# Side-chain swaps in a minibinder against a DUF3194 domain-containing protein

The target is a DUF3194 domain-containing protein from the TACK group, possibly a single domain of it: MSLVNPYLKVKLVVELGFPELTTKQIESLCSTAENAARKYILSKVSNKYIDRLDISVEADGSKPVNVTIEIDLILACQTKNVDAEALVKEAVNEAHKTTENFLRKIK

The starting minibinder: MELKFFLKFLKKKGRLRKRMSIKYYQDEDGDLYALIYQYIIEYTDEDGNTYTYSKKEEKLIKLN

None of these binders has been made or assayed; all structures and effects on binding are computed predictions.

Variant 1. With K13->E, the design is predicted to be a worse binder than the incumbent, here the starting sequence. Binder K13 sits in a loop, forming a salt bridge with target D51 and touching I74. The variant cannot be placed reliably on the target, but a glutamate would probably repel the aspartate that lysine attracts.

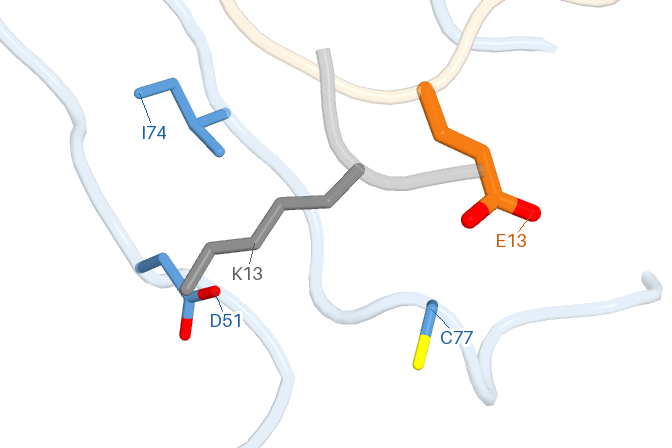
K13->E overlaid on the earlier pose, with the old side chain gray, the new one orange, and target D51, I74 and C77 blue. The close-ups each come from a single predicted structure, whose polar contacts are dashed; the description keeps to bonds found in a majority of the models.

Variant 2. Carrying S21->H and L32->I, the binder is expected to associate less readily than the incumbent. Its S21, on strand 1, hydrogen-bonds to target T68, while its L32, on strand 2, rests against target F18, L103 and R104. No dependable model of the new complex emerges, and neither swap can be blamed alone.

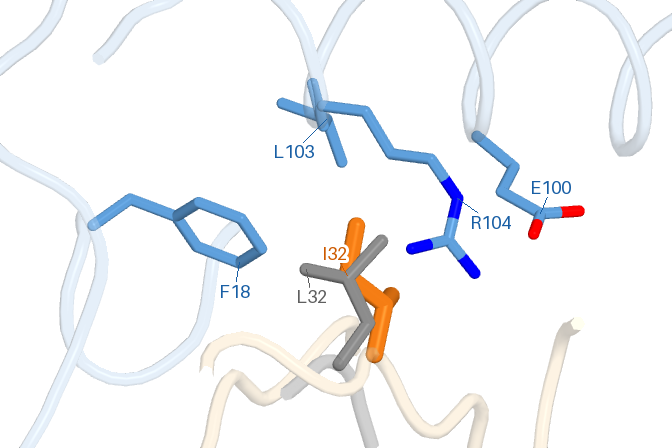
L32->I beside target F18, E100, L103 and R104.

Variant 3. Relative to the incumbent, Y25->F is predicted to disfavor complex formation. Either ring at this strand 1 position meets target V13, V14 and P64, although binder Y37 loses touch with target N66. The tyrosine hydroxyl appears to matter, but the contacts do not show why.

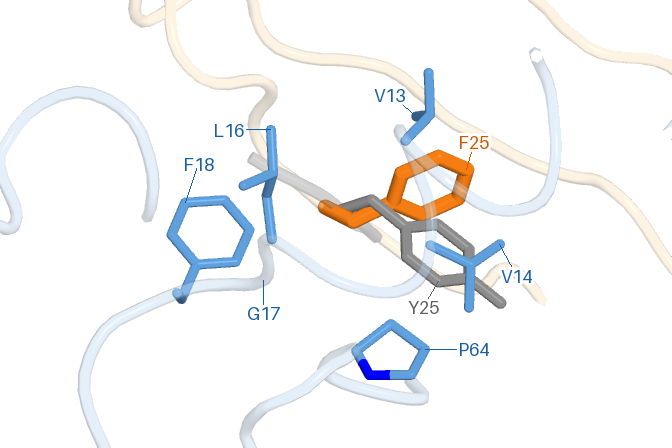
Y25->F among target V13, V14, G17 and P64.

Variant 4. With K18->R, the computed strength of binding grows. This strand 1 residue keeps its backbone hydrogen bond to target I71 and its packing against V88 and K89, and adds a salt bridge to E85. Arginine's longer reach likely brings its charge to the glutamate while its stem still lies along the target helix. This variant becomes the incumbent.

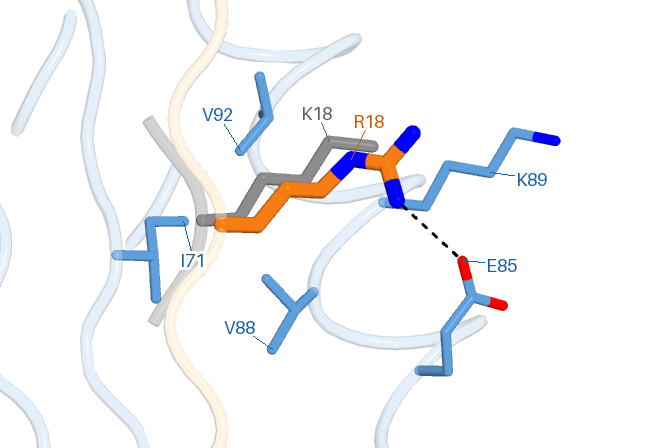
K18->R with target I71, E85, V88, K89 and V92.

Variant 5. The predicted change in binding for K23->Q is essentially none. Glutamine lies against target P64 and N66 just as lysine does, which suggests that this strand 1 position can do without a positive charge. The incumbent keeps K23.

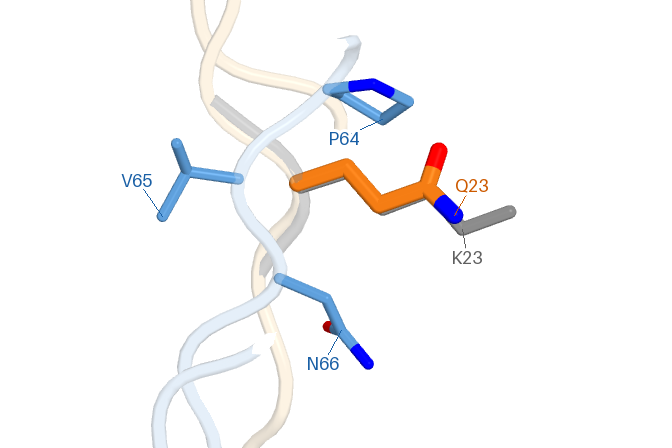
K23->Q next to target P64, V65 and N66.

Variant 6. R18->A is modelled as unfavorable for binding. Alanine retains the backbone bond to target I71 and contact with V88, but gives up the E85 salt bridge and the packing on K89. Elsewhere, binder Y39 picks up target K89 and binder L32 leaves target E100. The loss supports a role for the long, charged side chain, and R18 stays.

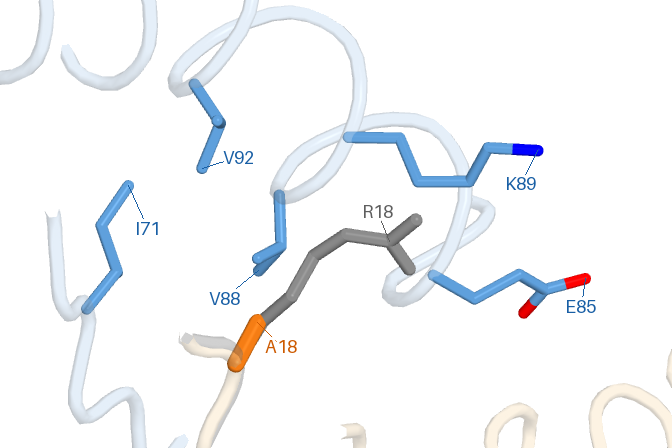
R18->A with target I71, E85, V88 and K89.

Variant 7. The L10->Y variant is a worse predicted binder than the incumbent. From the binder's helix, L10 leans on target E85, whereas tyrosine finds no lasting partner. Binder Y25 also loses target V10. The bulkier ring may simply not fit where leucine does.

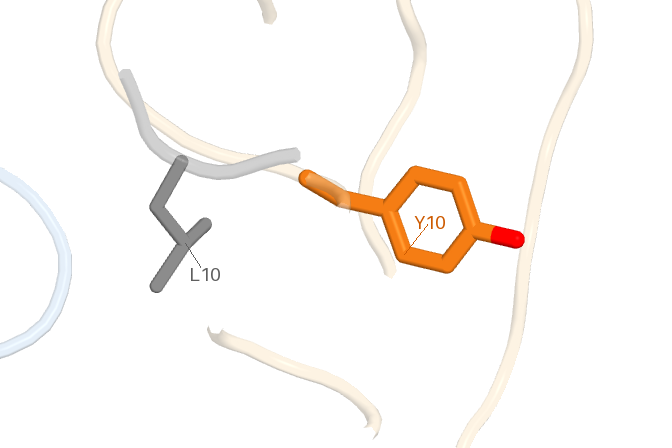
L10->Y with the old binder overlaid on the new pose and no target residue near enough to draw.

Variant 8. After K23->L, the binder is expected to associate far less readily than the incumbent. Lysine lies against target P64 and N66, but the leucine variant yields no trustworthy arrangement for comparison. Since glutamine is tolerated, the position plausibly needs a flexible side chain with a polar tip, which branched, nonpolar leucine lacks.

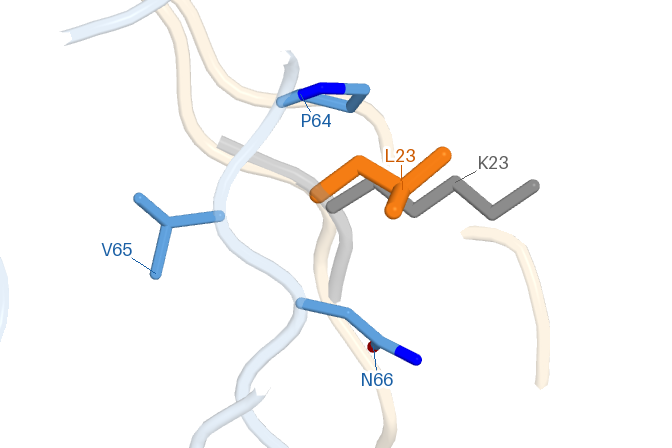
K23->L next to target P64, V65 and N66.

Variant 9. Compared with the incumbent, L63->F favors complex formation in the prediction. Leucine in this terminal loop touches only target E100. Phenylalanine also covers L103 and R104, and a backbone hydrogen bond to R104 appears, so the broad ring probably seats the loop better on the target helix. Strand 1 contacts shift too: binder Y24, Y25 and Q26 gain target V65, G17 and P19 respectively, while others lapse, including binder M20's hydrogen bond to target H96. The new incumbent carries R18 and F63.

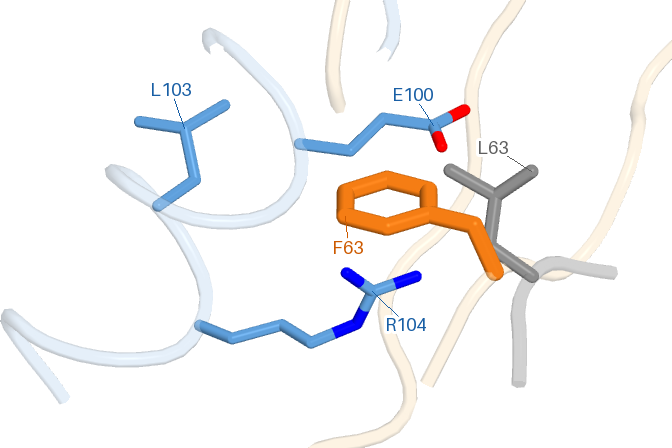
L63->F beside target E100, L103 and R104.

Variant 10. For L32->W, the modelled strength of binding shrinks. Leucine touches target F18 and R104; tryptophan trades these for packing on L103 and a hydrogen bond to its backbone. Despite some gains elsewhere, binder Y24 loses its packing on target V65, and binder Y25 and Q26 lose their links to target G17. The large indole may unsettle the neighboring strand.

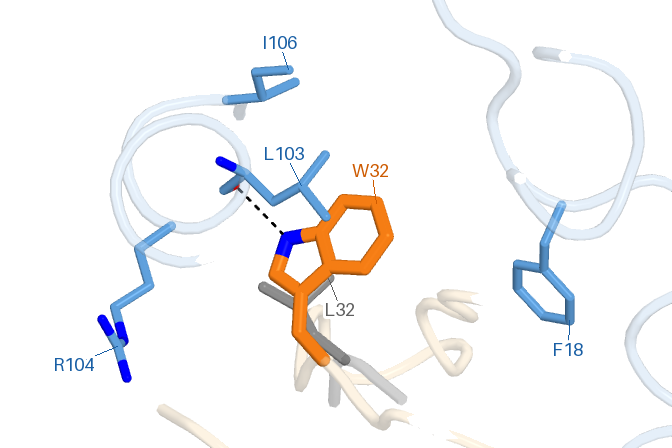
L32->W among target F18, L103, R104 and I106.

Variant 11. The computed change in binding for L10->I together with R18->I is a large decrease. Binder I10 has no persistent contact, and I18 keeps target I71 and V88 but loses E85, K89 and V92. Both positions thus let go of target E85, echoing variants 6 and 7, though their shares of the damage cannot be separated.

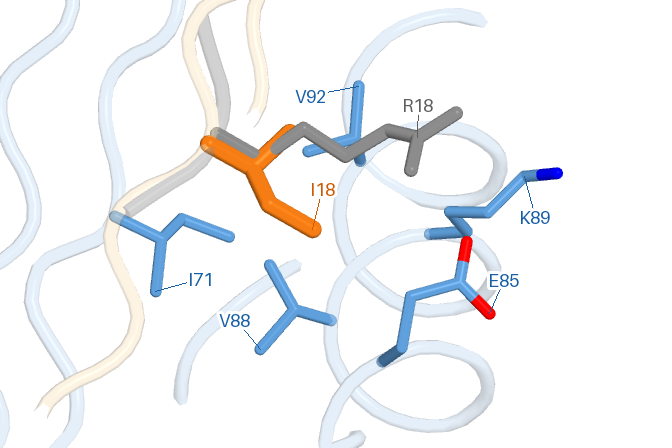
R18->I with target I71, E85, V88, K89 and V92.

Variant 12. R15->K is predicted to be about neutral for binding. Either residue on strand 1 lies over target D72 and I74, close to the like charge of R52. Lysine drops the salt bridge to D72, but binder R17 takes it up, which may compensate. The incumbent retains R15.

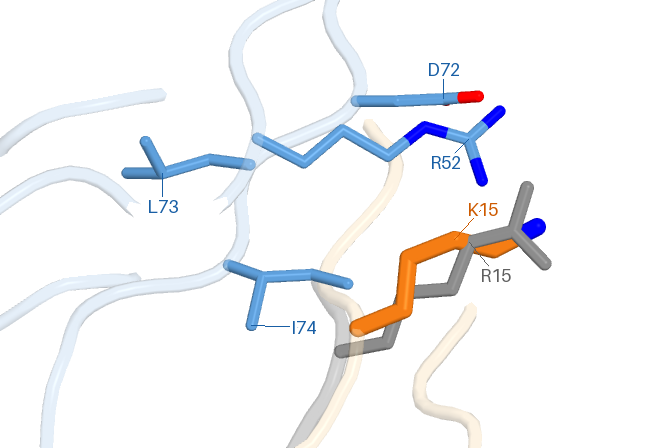
R15->K near target R52, D72, L73 and I74.

Variant 13. Y25->I gives a binder that is modelled as worse than the incumbent. Isoleucine holds on to target V13, V14 and P64 but misses G17. Binder Q26 also loses its backbone bond to G17, and binder K23 and Y24 lose some packing. Taken with the phenylalanine result, this suggests that hydrophobic bulk alone cannot replace tyrosine here.

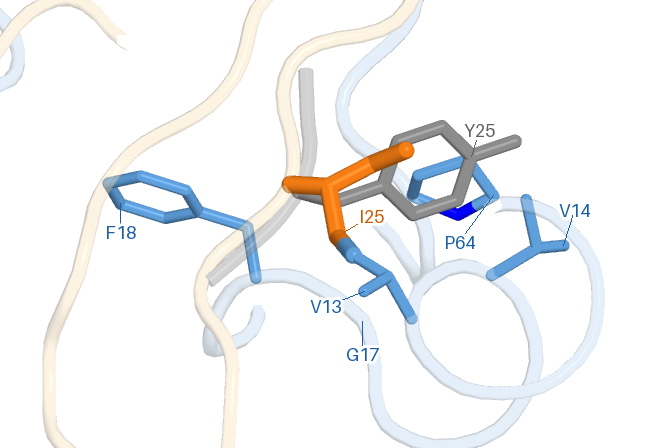
Y25->I among target V13, V14, G17, F18 and P64.

Variant 14. With R15->Y and M20->I, the binder is predicted to associate far less readily than the incumbent. Binder R15 pairs with target D72, while binder M20, also on strand 1, bonds to the backbone of target I69 and touches V92. The variant's placement is too uncertain to read. The lost charge, the shorter branched side chain at position 20, or both could be responsible.

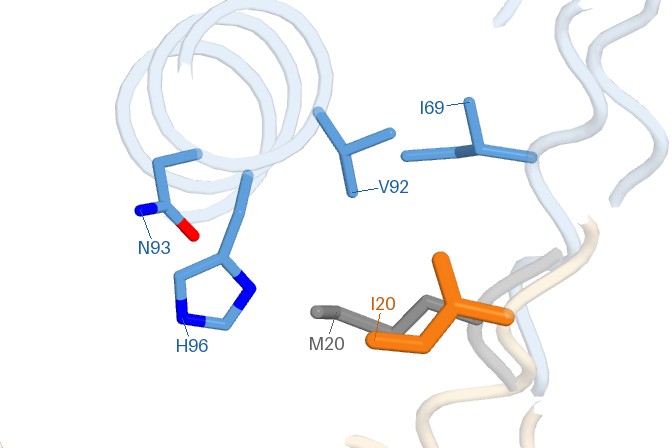
M20->I near target I69, V92, N93 and H96.

Variant 15. Relative to the incumbent, Y24->Q is computed to strongly disfavor complex formation. Binder Y24, on strand 1, pairs with the backbone of target V65, nestles among V65, V67, H96, T99 and L103, and hydrogen-bonds to H96. The variant has no well-defined bound position; glutamine presumably cannot fill the space between target strand and helix as the ring does.

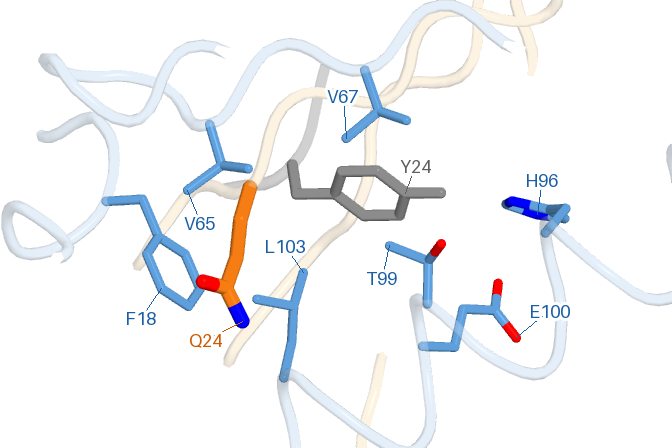
Y24->Q overlaid on the earlier pose, with target V65, V67, H96, T99 and L103.

Variant 16. With Q26->E, the expected strength of binding falls. This strand 1 residue keeps its backbone bond to target G17 and its contact with F18, but exchanges P19 for a salt bridge to K107. Binder L60 also parts from target V13. The new ion pair may not repay the lost packing and the cost of holding a charge beside a nonpolar ring.

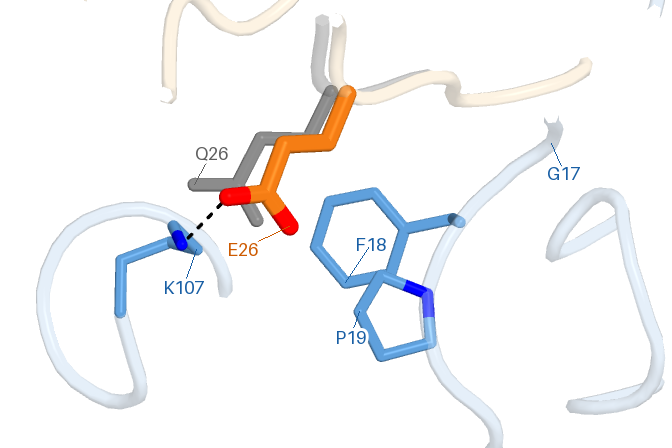
Q26->E beside target G17, F18, P19 and K107.

Variant 17. The predicted change in binding for S21->F with Y39->E is an increase. Binder F21 lies against target T68 in place of serine's hydrogen bond, while position 39, on strand 2, has no stable target contact before or after. Binder I22 gains target I69, whereas binder R19 and N64 lose target T68 and R104 respectively. The ring may cover the target strand better, but an indirect effect of E39 cannot be excluded. Both swaps are carried forward.

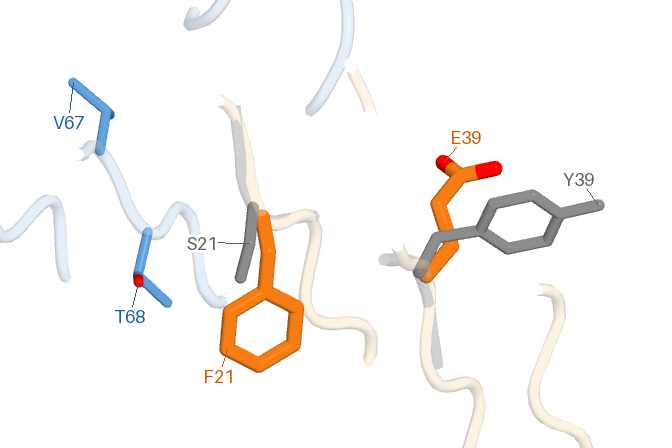
The S21->F, Y39->E variant near target V67 and T68.

The best design combines K18->R, S21->F, Y39->E and L63->F, has a confidently modelled interface, and is predicted to bind far better than the start: MELKFFLKFLKKKGRLRRRMFIKYYQDEDGDLYALIYQEIIEYTDEDGNTYTYSKKEEKLIKFN

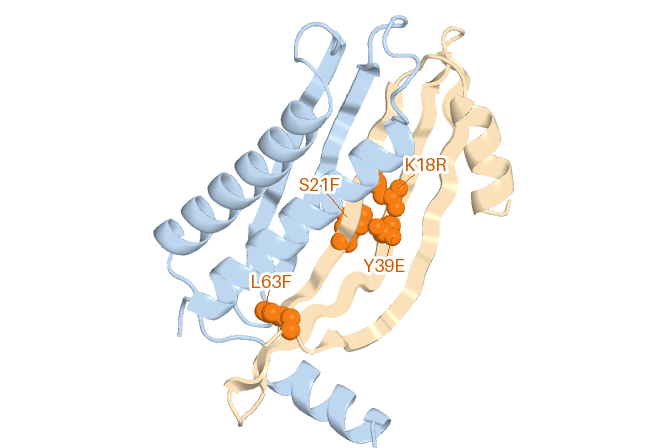
The whole final complex, with the target pale blue, the binder pale orange and the side chains changed from the start as orange spheres.

The predictions favor a binder whose first strand pairs with the target's sheet, joining binder positions 16, 18, 20, 22 and 24 to the backbones of target L73, I71, I69, V67 and V65. Side chains along this edge can also reach the adjacent target helix. Arginine is preferred at 18, where it meets target E85, and tyrosine at 24, beside target H96, while 16, 20 and 22 remain hydrophobic in the best design. Around this core, the models favor leucine at 10 and 32, lysine at 13 facing target D51, tyrosine at 25, glutamine at 26 and phenylalanine at 63. Position 15 accepts arginine or lysine, and 23 accepts lysine or glutamine. Binder F21 and E39 are supported only as a pair.

The predictions argue against an acid at binder position 13 or 26, a short nonpolar residue at 18, leucine at 23, loss of the ring at 24, and a large aromatic at 10 or 32. They also counsel against judging a swap by a new salt bridge or hydrogen bond alone, since the one added at 18 comes with its packing intact, while those at 26 and 32 cost existing contacts.